A tryptophan sits among the helices of this binding site, in the company of several tyrosines and a histidine. The target is a DUF2019 domain-containing protein from Pseudomonadota, and the binder is a nanobody, numbered sequentially along its chain rather than by an antibody scheme.

Target: MKFNNVAQAIQYFEKYSDIHGKATLEGNYKLANSSYKKIVSAKNYLLSMDEIDSLEVLLHSKSNSVINWAASYLLFSKNFSEISQEKLAEIANTSDIFGLAAETILSEWKLGNLSLEN

Starting nanobody: QVQLQESGGGLVQPGGSLRLSCAASGFTFDRYAMYWVRQAPEKGLEWVSTINPNGDRTYYKDSVKGRFTVSRDNAKNTLYLQMNSLKPEDAAQYYCARLIVPKSAPLYADYRGQGTQVTVSS

The two are predicted to dock like this:
């Protein structure tokens, strides 16, 4: 996907991070894997524009999958790392796969195992 | 080199029990979350249960809560699914999968075994 601007990339990121979450819950890993690639393409565009912080708006999504995806990249932001950790900790309290995802992201962050490159 | 081998499926009456096993080799088992998915004929894959690397947190699809128990023995590199009070809708091919957190993604299943068949009939 070629993006024309930051807003388009954020919309694309939001759409496919929500689809990825639904696909994961349903065990549809073919759709989850294709959605993963689309999310990464939007993230890479945002990084190339020095606009990863623009994902902050997605921390207010109603979709826990969208929050988990955005927060996983915003952990690296000087401006939004603390709030991203707080959002992930809140989601980690849910008793579903999105709570497991959030808990795992935080654990891997504390271990230094996460990276912006994928 | 990474291998997952499911076993323990079979034919059971409604209300019966089965214990599925997933033998893992070729990787450091205790570093990975594991999950069970299932697929009924002509249906997509359906998530059933997830267990974290050390085994102290488990997660279940609502329709199996209270009936299924996921566990692991990290010394034996084996994942288990105890299935009690089986219903016809539980009949499916059951697969285990290894979950990773890619460097920039929440969770991702990168390997799946060949599966074991569970059939429930009266």

At the start, the binder's third loop, CDR3, lays Ala105 and Pro106 against that tryptophan, the target's Trp69. Its CDR2 meets target Leu100 and Glu103, and its framework rests on target Leu25, Gly27 and Tyr29. Each design is made from the best so far, the incumbent, and compared with it. All structures and outcomes here are computed, not measured in a laboratory.

## Design 1: Leu107Pro

Is Leu107Pro, in CDR3, likely to harm binding?

Prediction: No, it is likely neutral. Proline keeps leucine's contact with target Ala101 and adds target Thr104. One nonpolar side chain seems able to stand in for the other, and the starting design remains the incumbent.

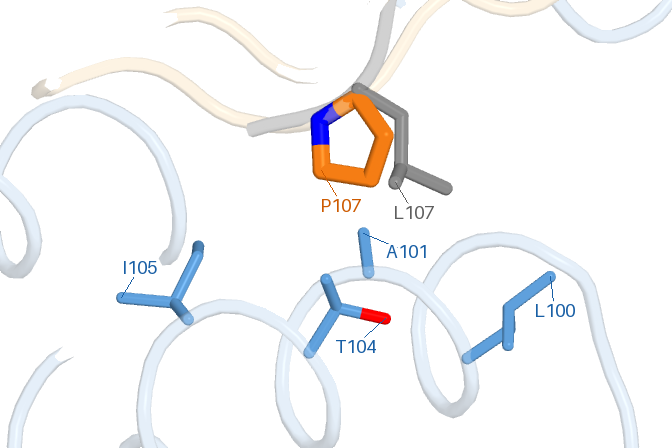
Leu107Pro, with the old side chain in gray, the new in orange, and target Leu100, Ala101, Thr104 and Ile105 in blue. Here and below, any dashes link polar atoms that lie close in one sampled model; a bond that most other predictions lack is treated as absent in the text.

## Design 2: Ala109Pro

Imagine a binder that differs from the incumbent only by Ala109Pro, in CDR3. How would its affinity compare?

Prediction: Much higher. Alanine has no lasting contact, whereas proline nestles against target Thr24, Gly27, Tyr29 and Ala32. Binder Tyr35 also gains a hydrogen bond to the backbone of target Gly27. The proline ring plausibly fills a hollow while stiffening the loop. This edit is carried forward.

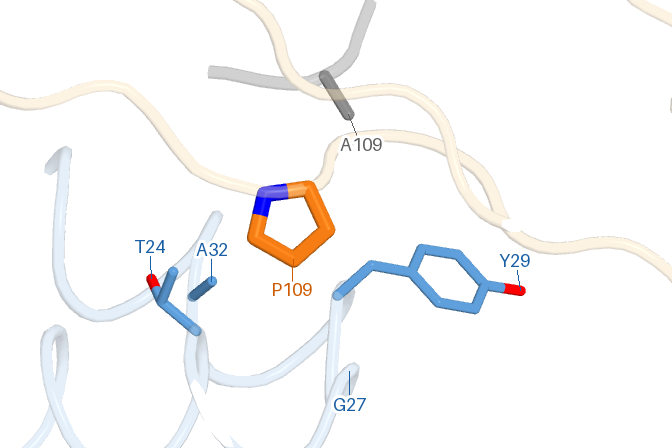
Ala109Pro beside target Thr24, Gly27, Tyr29 and Ala32.

## Design 3: Ala105Gly/Tyr108Thr

Is binding lower or higher after Ala105Gly/Tyr108Thr, both in CDR3?

Prediction: Higher. Alanine lies against target Tyr36 and Trp69, while glycine only grazes Trp69 and its neighbors. At binder position 108, tyrosine's broad contact and its hydrogen bond to target Asn33 give way to a hydrogen bond from threonine to target His20. Smaller residues may let the loop settle better, though this design cannot separate their effects. Both are carried forward.

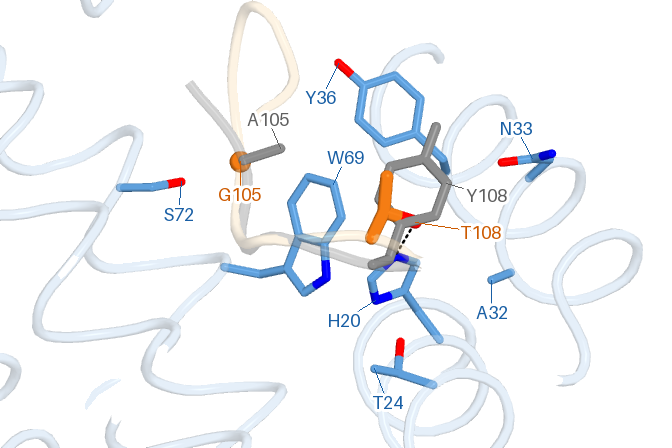
Ala105Gly/Tyr108Thr with target His20, Asn33, Tyr36 and Trp69.

## Design 4: Ser104Val/Leu107Thr

Should we worry about binding after Ser104Val/Leu107Thr, in CDR3?

Prediction: No, the pair seems to leave it alone. Valine cannot make serine's side-chain hydrogen bonds to target Tyr73 and Asn118, but it leans on both residues. Threonine keeps leucine's contact with target Thr104 and lets go of target Leu100 and Ala101. New packing may offset the losses. The incumbent stays.

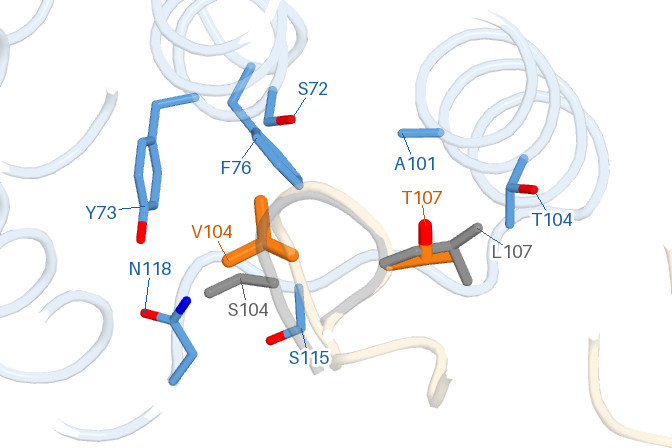
Ser104Val/Leu107Thr with target Tyr73, Ala101, Thr104 and Asn118.

## Design 5: Tyr59Phe/Gly105Met

What does Tyr59Phe/Gly105Met do to the interaction?

Prediction: It loosens it greatly. In CDR2, phenylalanine preserves tyrosine's packing but lacks the hydroxyl that bonds to target Glu103. In CDR3, methionine puts bulk against target Tyr36 and Trp69. The binder shifts, and its Trp47 loses a backbone hydrogen bond with target Leu25. Either edit could be responsible, and neither is kept.

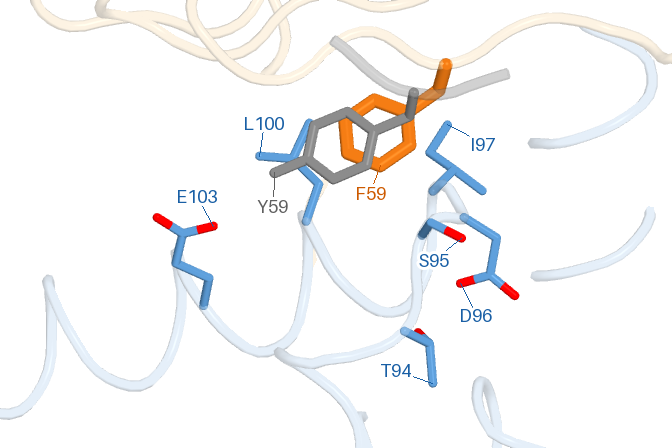
Tyr59Phe with target Ser95, Asp96, Leu100 and Glu103.

## Design 6: Tyr35Asp

Is Tyr35Asp, in CDR1, likely to harm binding?

Prediction: Yes, severely. Tyrosine hydrogen-bonds to the backbone of target Thr24 and Gly27 and rests on target Ile97. Aspartate bonds to target Tyr29 instead, in a displaced pose. A short, charged side chain probably cannot replace the ring's reach and nonpolar surface, so tyrosine stays.

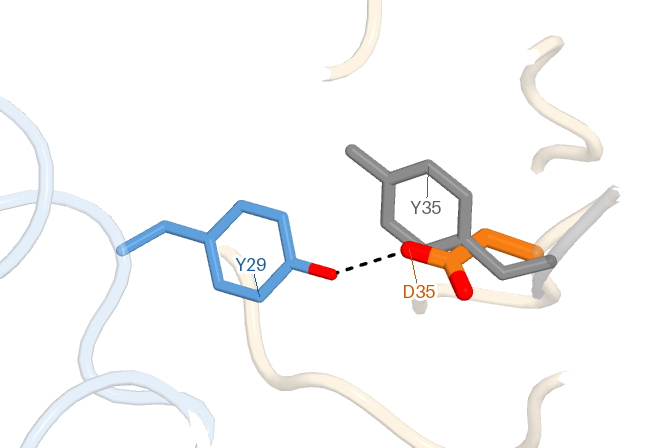
Tyr35Asp near target Tyr29, with the old binder laid onto the new pose.

## Design 7: Thr108Asn

Suppose the only change is Thr108Asn, in CDR3. How would affinity compare?

Prediction: Much lower. Asparagine retains the hydrogen bond to target His20, adds one to target Asn33 and touches target Tyr36. These apparent gains do not explain the drop, a reminder that more contacts need not mean a better design. Threonine stays.

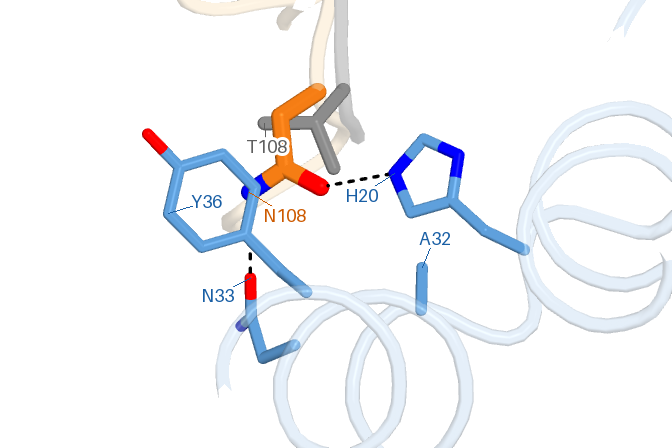
Thr108Asn with target His20, Ala32, Asn33 and Tyr36.

## Design 8: Tyr35Leu/Gly105Tyr

Is binding lower or higher after Tyr35Leu/Gly105Tyr?

Prediction: Far lower. Leucine gives up binder Tyr35's hydrogen bonds to the target backbone and merely brushes target Tyr29. The new CDR3 tyrosine presses on target His20 and Trp69, and the binder moves. Lost anchoring and added bulk are both plausible causes. The pair is dropped.

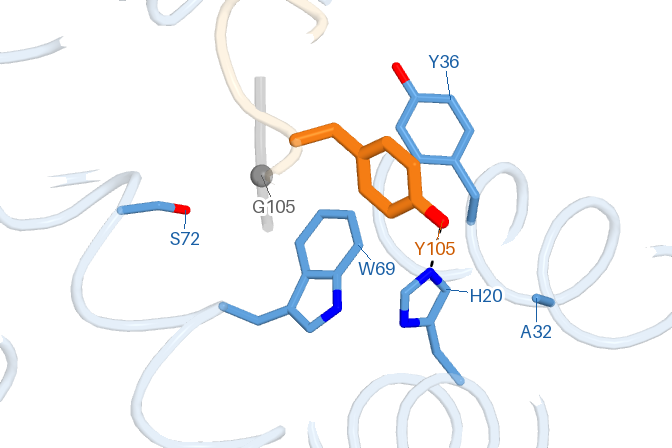
Gly105Tyr with target His20, Tyr36 and Trp69.

## Design 9: Asn52Phe

Should we worry about binding after Asn52Phe, in CDR2?

Prediction: Yes, it is expected to worsen sharply. Asparagine scarcely reaches target Leu100, while phenylalanine lies against target Thr104 and Glu108. Elsewhere, binder Trp47 loses both its packing and its backbone bond with target Leu25. Making room for the ring may pry that edge away. The incumbent stays.

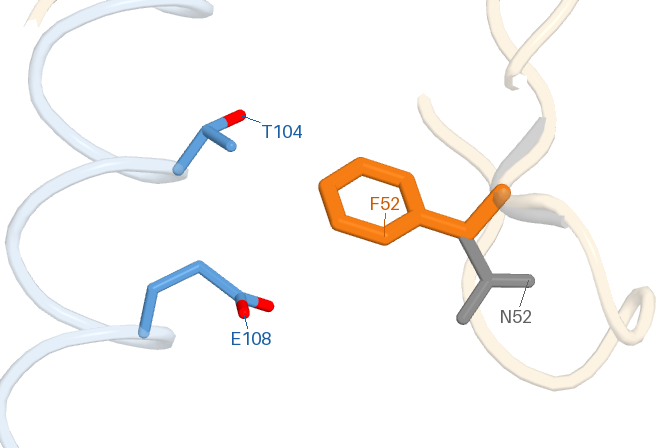
Asn52Phe near target Thr104 and Glu108, with the old binder laid onto the new pose.

## Design 10: Ala33Lys

What does Ala33Lys, in CDR1, do to the interaction?

Prediction: It loosens it. Alanine skims target Leu100, and lysine only skims target Thr104, forming no salt bridge. Some contacts appear elsewhere, but binder Tyr35, Trp47 and Tyr59 each lose packing. The long, charged side chain may unsettle these aromatics for little return, and it is not kept.

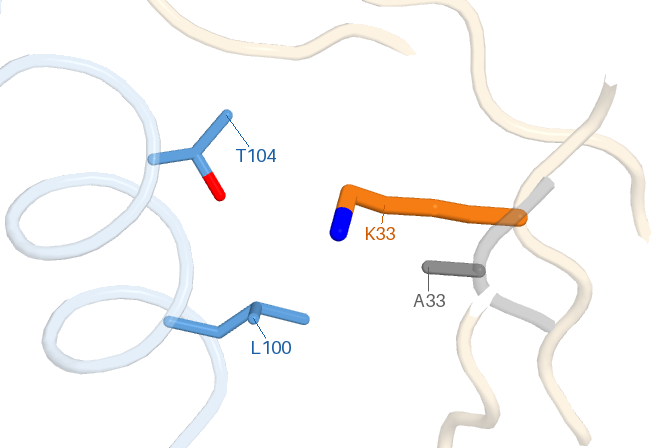
Ala33Lys with target Leu100 and Thr104.

## Design 11: Pro106Phe

Is Pro106Phe, in CDR3, likely to harm binding?

Prediction: Yes, greatly. Proline fits against target Asn68, Trp69 and Ile105. Phenylalanine holds only Trp69, and the pose changes. Proline's compact shape and constrained backbone probably matter more here than extra hydrophobic surface, and it stays.

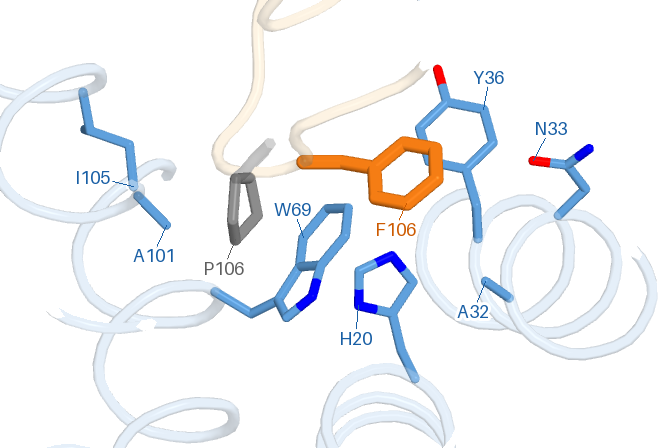
Pro106Phe with target His20, Tyr36, Trp69 and Ile105.

## Design 12: Asn52Phe/Pro106Trp

Imagine the incumbent with Asn52Phe/Pro106Trp. How would its affinity compare?

Prediction: Much lower. The binder cannot be placed reliably on the target, so there are no new contacts to interpret. Asn52Phe is already unfavorable alone, and replacing the proline at target Trp69 with a bulky ring may add to the trouble. Neither edit is kept.

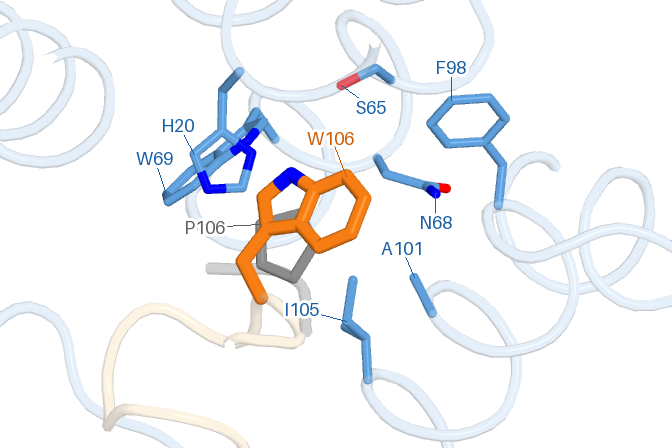
Pro106Trp with target Asn68, Trp69, Phe98 and Ile105.

## Design 13: Thr108His

Is binding lower or higher after Thr108His?

Prediction: Lower. Histidine still hydrogen-bonds to target His20 and adds packing there and on target Ala32 and Tyr36. As with asparagine, extra contact brings no benefit. Threonine's branched shape may suit the loop, but size alone is no explanation, since histidine costs less than the smaller asparagine. The incumbent stays.

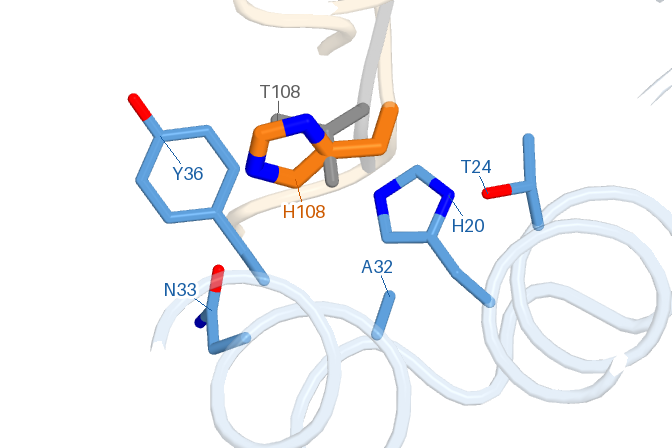
Thr108His with target His20, Ala32 and Tyr36.

## Design 14: Gly105Ala

Should we worry about binding after Gly105Ala?

Prediction: Yes, it is expected to fall steeply. The restored methyl group meets target Tyr36 and Trp69, the binder shifts, and its Trp47 loses the backbone bond with target Leu25. That bond also disappears in the designs with methionine or tyrosine here. This single edit isolates the value of glycine: at least alongside binder Thr108, the loop seems to need its small size or backbone freedom. Glycine stays.

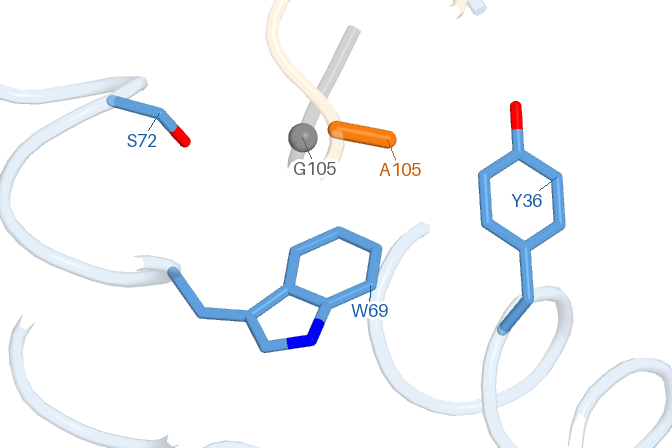
Gly105Ala with target Tyr36, Trp69 and Ser72.

## Design 15: Val101Ile

What does Val101Ile, in CDR3, do to the interaction?

Prediction: Nothing notable; the interaction holds. Both side chains rest on target Thr104 and Glu108, so the extra carbon seems to fit without finding anything new. Valine is retained.

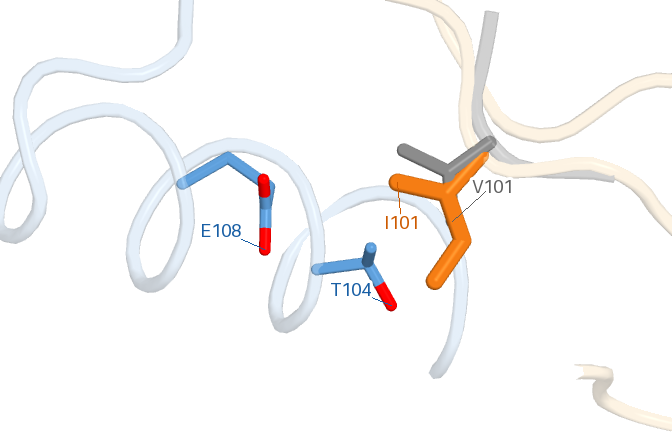
Val101Ile with target Thr104 and Glu108.

## Design 16: Thr50Val/Pro106Phe

Is Thr50Val/Pro106Phe likely to harm binding?

Prediction: Yes, badly. In CDR2, valine firms up threonine's faint contact with target Leu100. Phenylalanine this time reaches all of proline's partners, yet binder Tyr35 and Leu99 come away from target Ile97. Since Pro106Phe is very unfavorable alone, it is the likelier cause, and valine does not rescue it. Both are dropped.

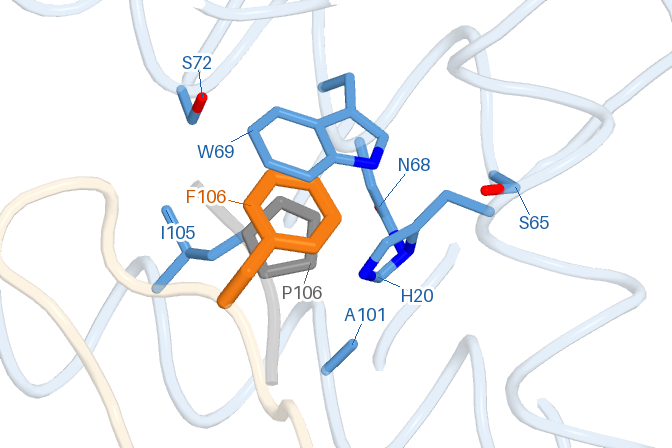
Pro106Phe with target Asn68, Trp69, Ser72 and Ile105.

## Design 17: Arg57Lys/Ser104Asp

Suppose the incumbent takes on Arg57Lys/Ser104Asp. How would affinity compare?

Prediction: Higher. In CDR2, lysine preserves arginine's salt bridge to target Glu103. In CDR3, aspartate keeps serine's hydrogen bonds to target Tyr36, Tyr73 and Asn118, touches target Val40 and forms a salt bridge with target Lys43. The new charge pair is an attractive explanation, but neither edit is tested alone. Both are carried forward.

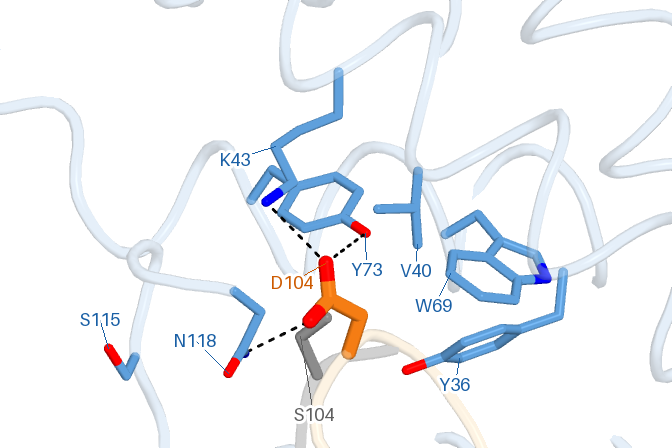
Ser104Asp with target Tyr36, Val40, Lys43, Tyr73 and Asn118.

## What this target wants

The best design overall carries Arg57Lys/Ser104Asp/Ala105Gly/Tyr108Thr/Ala109Pro. It is predicted to bind far better than the start, with a confidently modelled interface.

Final nanobody: QVQLQESGGGLVQPGGSLRLSCAASGFTFDRYAMYWVRQAPEKGLEWVSTINPNGDKTYYKDSVKGRFTVSRDNAKNTLYLQMNSLKPEDAAQYYCARLIVPKDGPLTPDYRGQGTQVTVSS

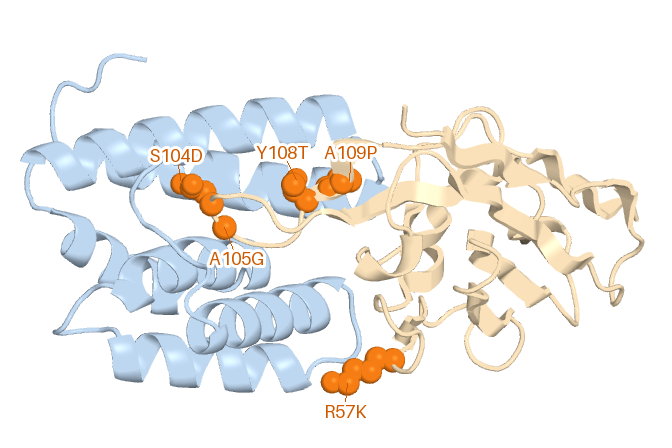
The whole final complex, with the target in pale blue, the binder in pale orange and the side chains that differ from the start as orange spheres.

The predictions favor a CDR3 built from compact residues. The clearest gain is binder Pro109, set against target Thr24, Tyr29 and Ala32. Near target Trp69, they favor glycine at binder position 105 and proline at 106, with threonine at 108 bonding to target His20. Aspartate at binder position 104, facing target Lys43, is favored together with lysine at 57, facing target Glu103. Binder positions 101 and 107 tolerate the modest changes tried.

Outside that loop, the favored designs keep binder Tyr35 and the backbone of binder Trp47 bonded to the target backbone between Thr24 and Gly27, while binder Tyr59 covers target Ser95, Asp96 and Leu100. In the binder, the predictions argue against giving up Tyr35, adding a side chain at 105, placing an aromatic ring at 52 or 106, putting lysine at 33, or using asparagine or histidine at 108. A new local contact is a poor trade when it unseats the rest of the interface.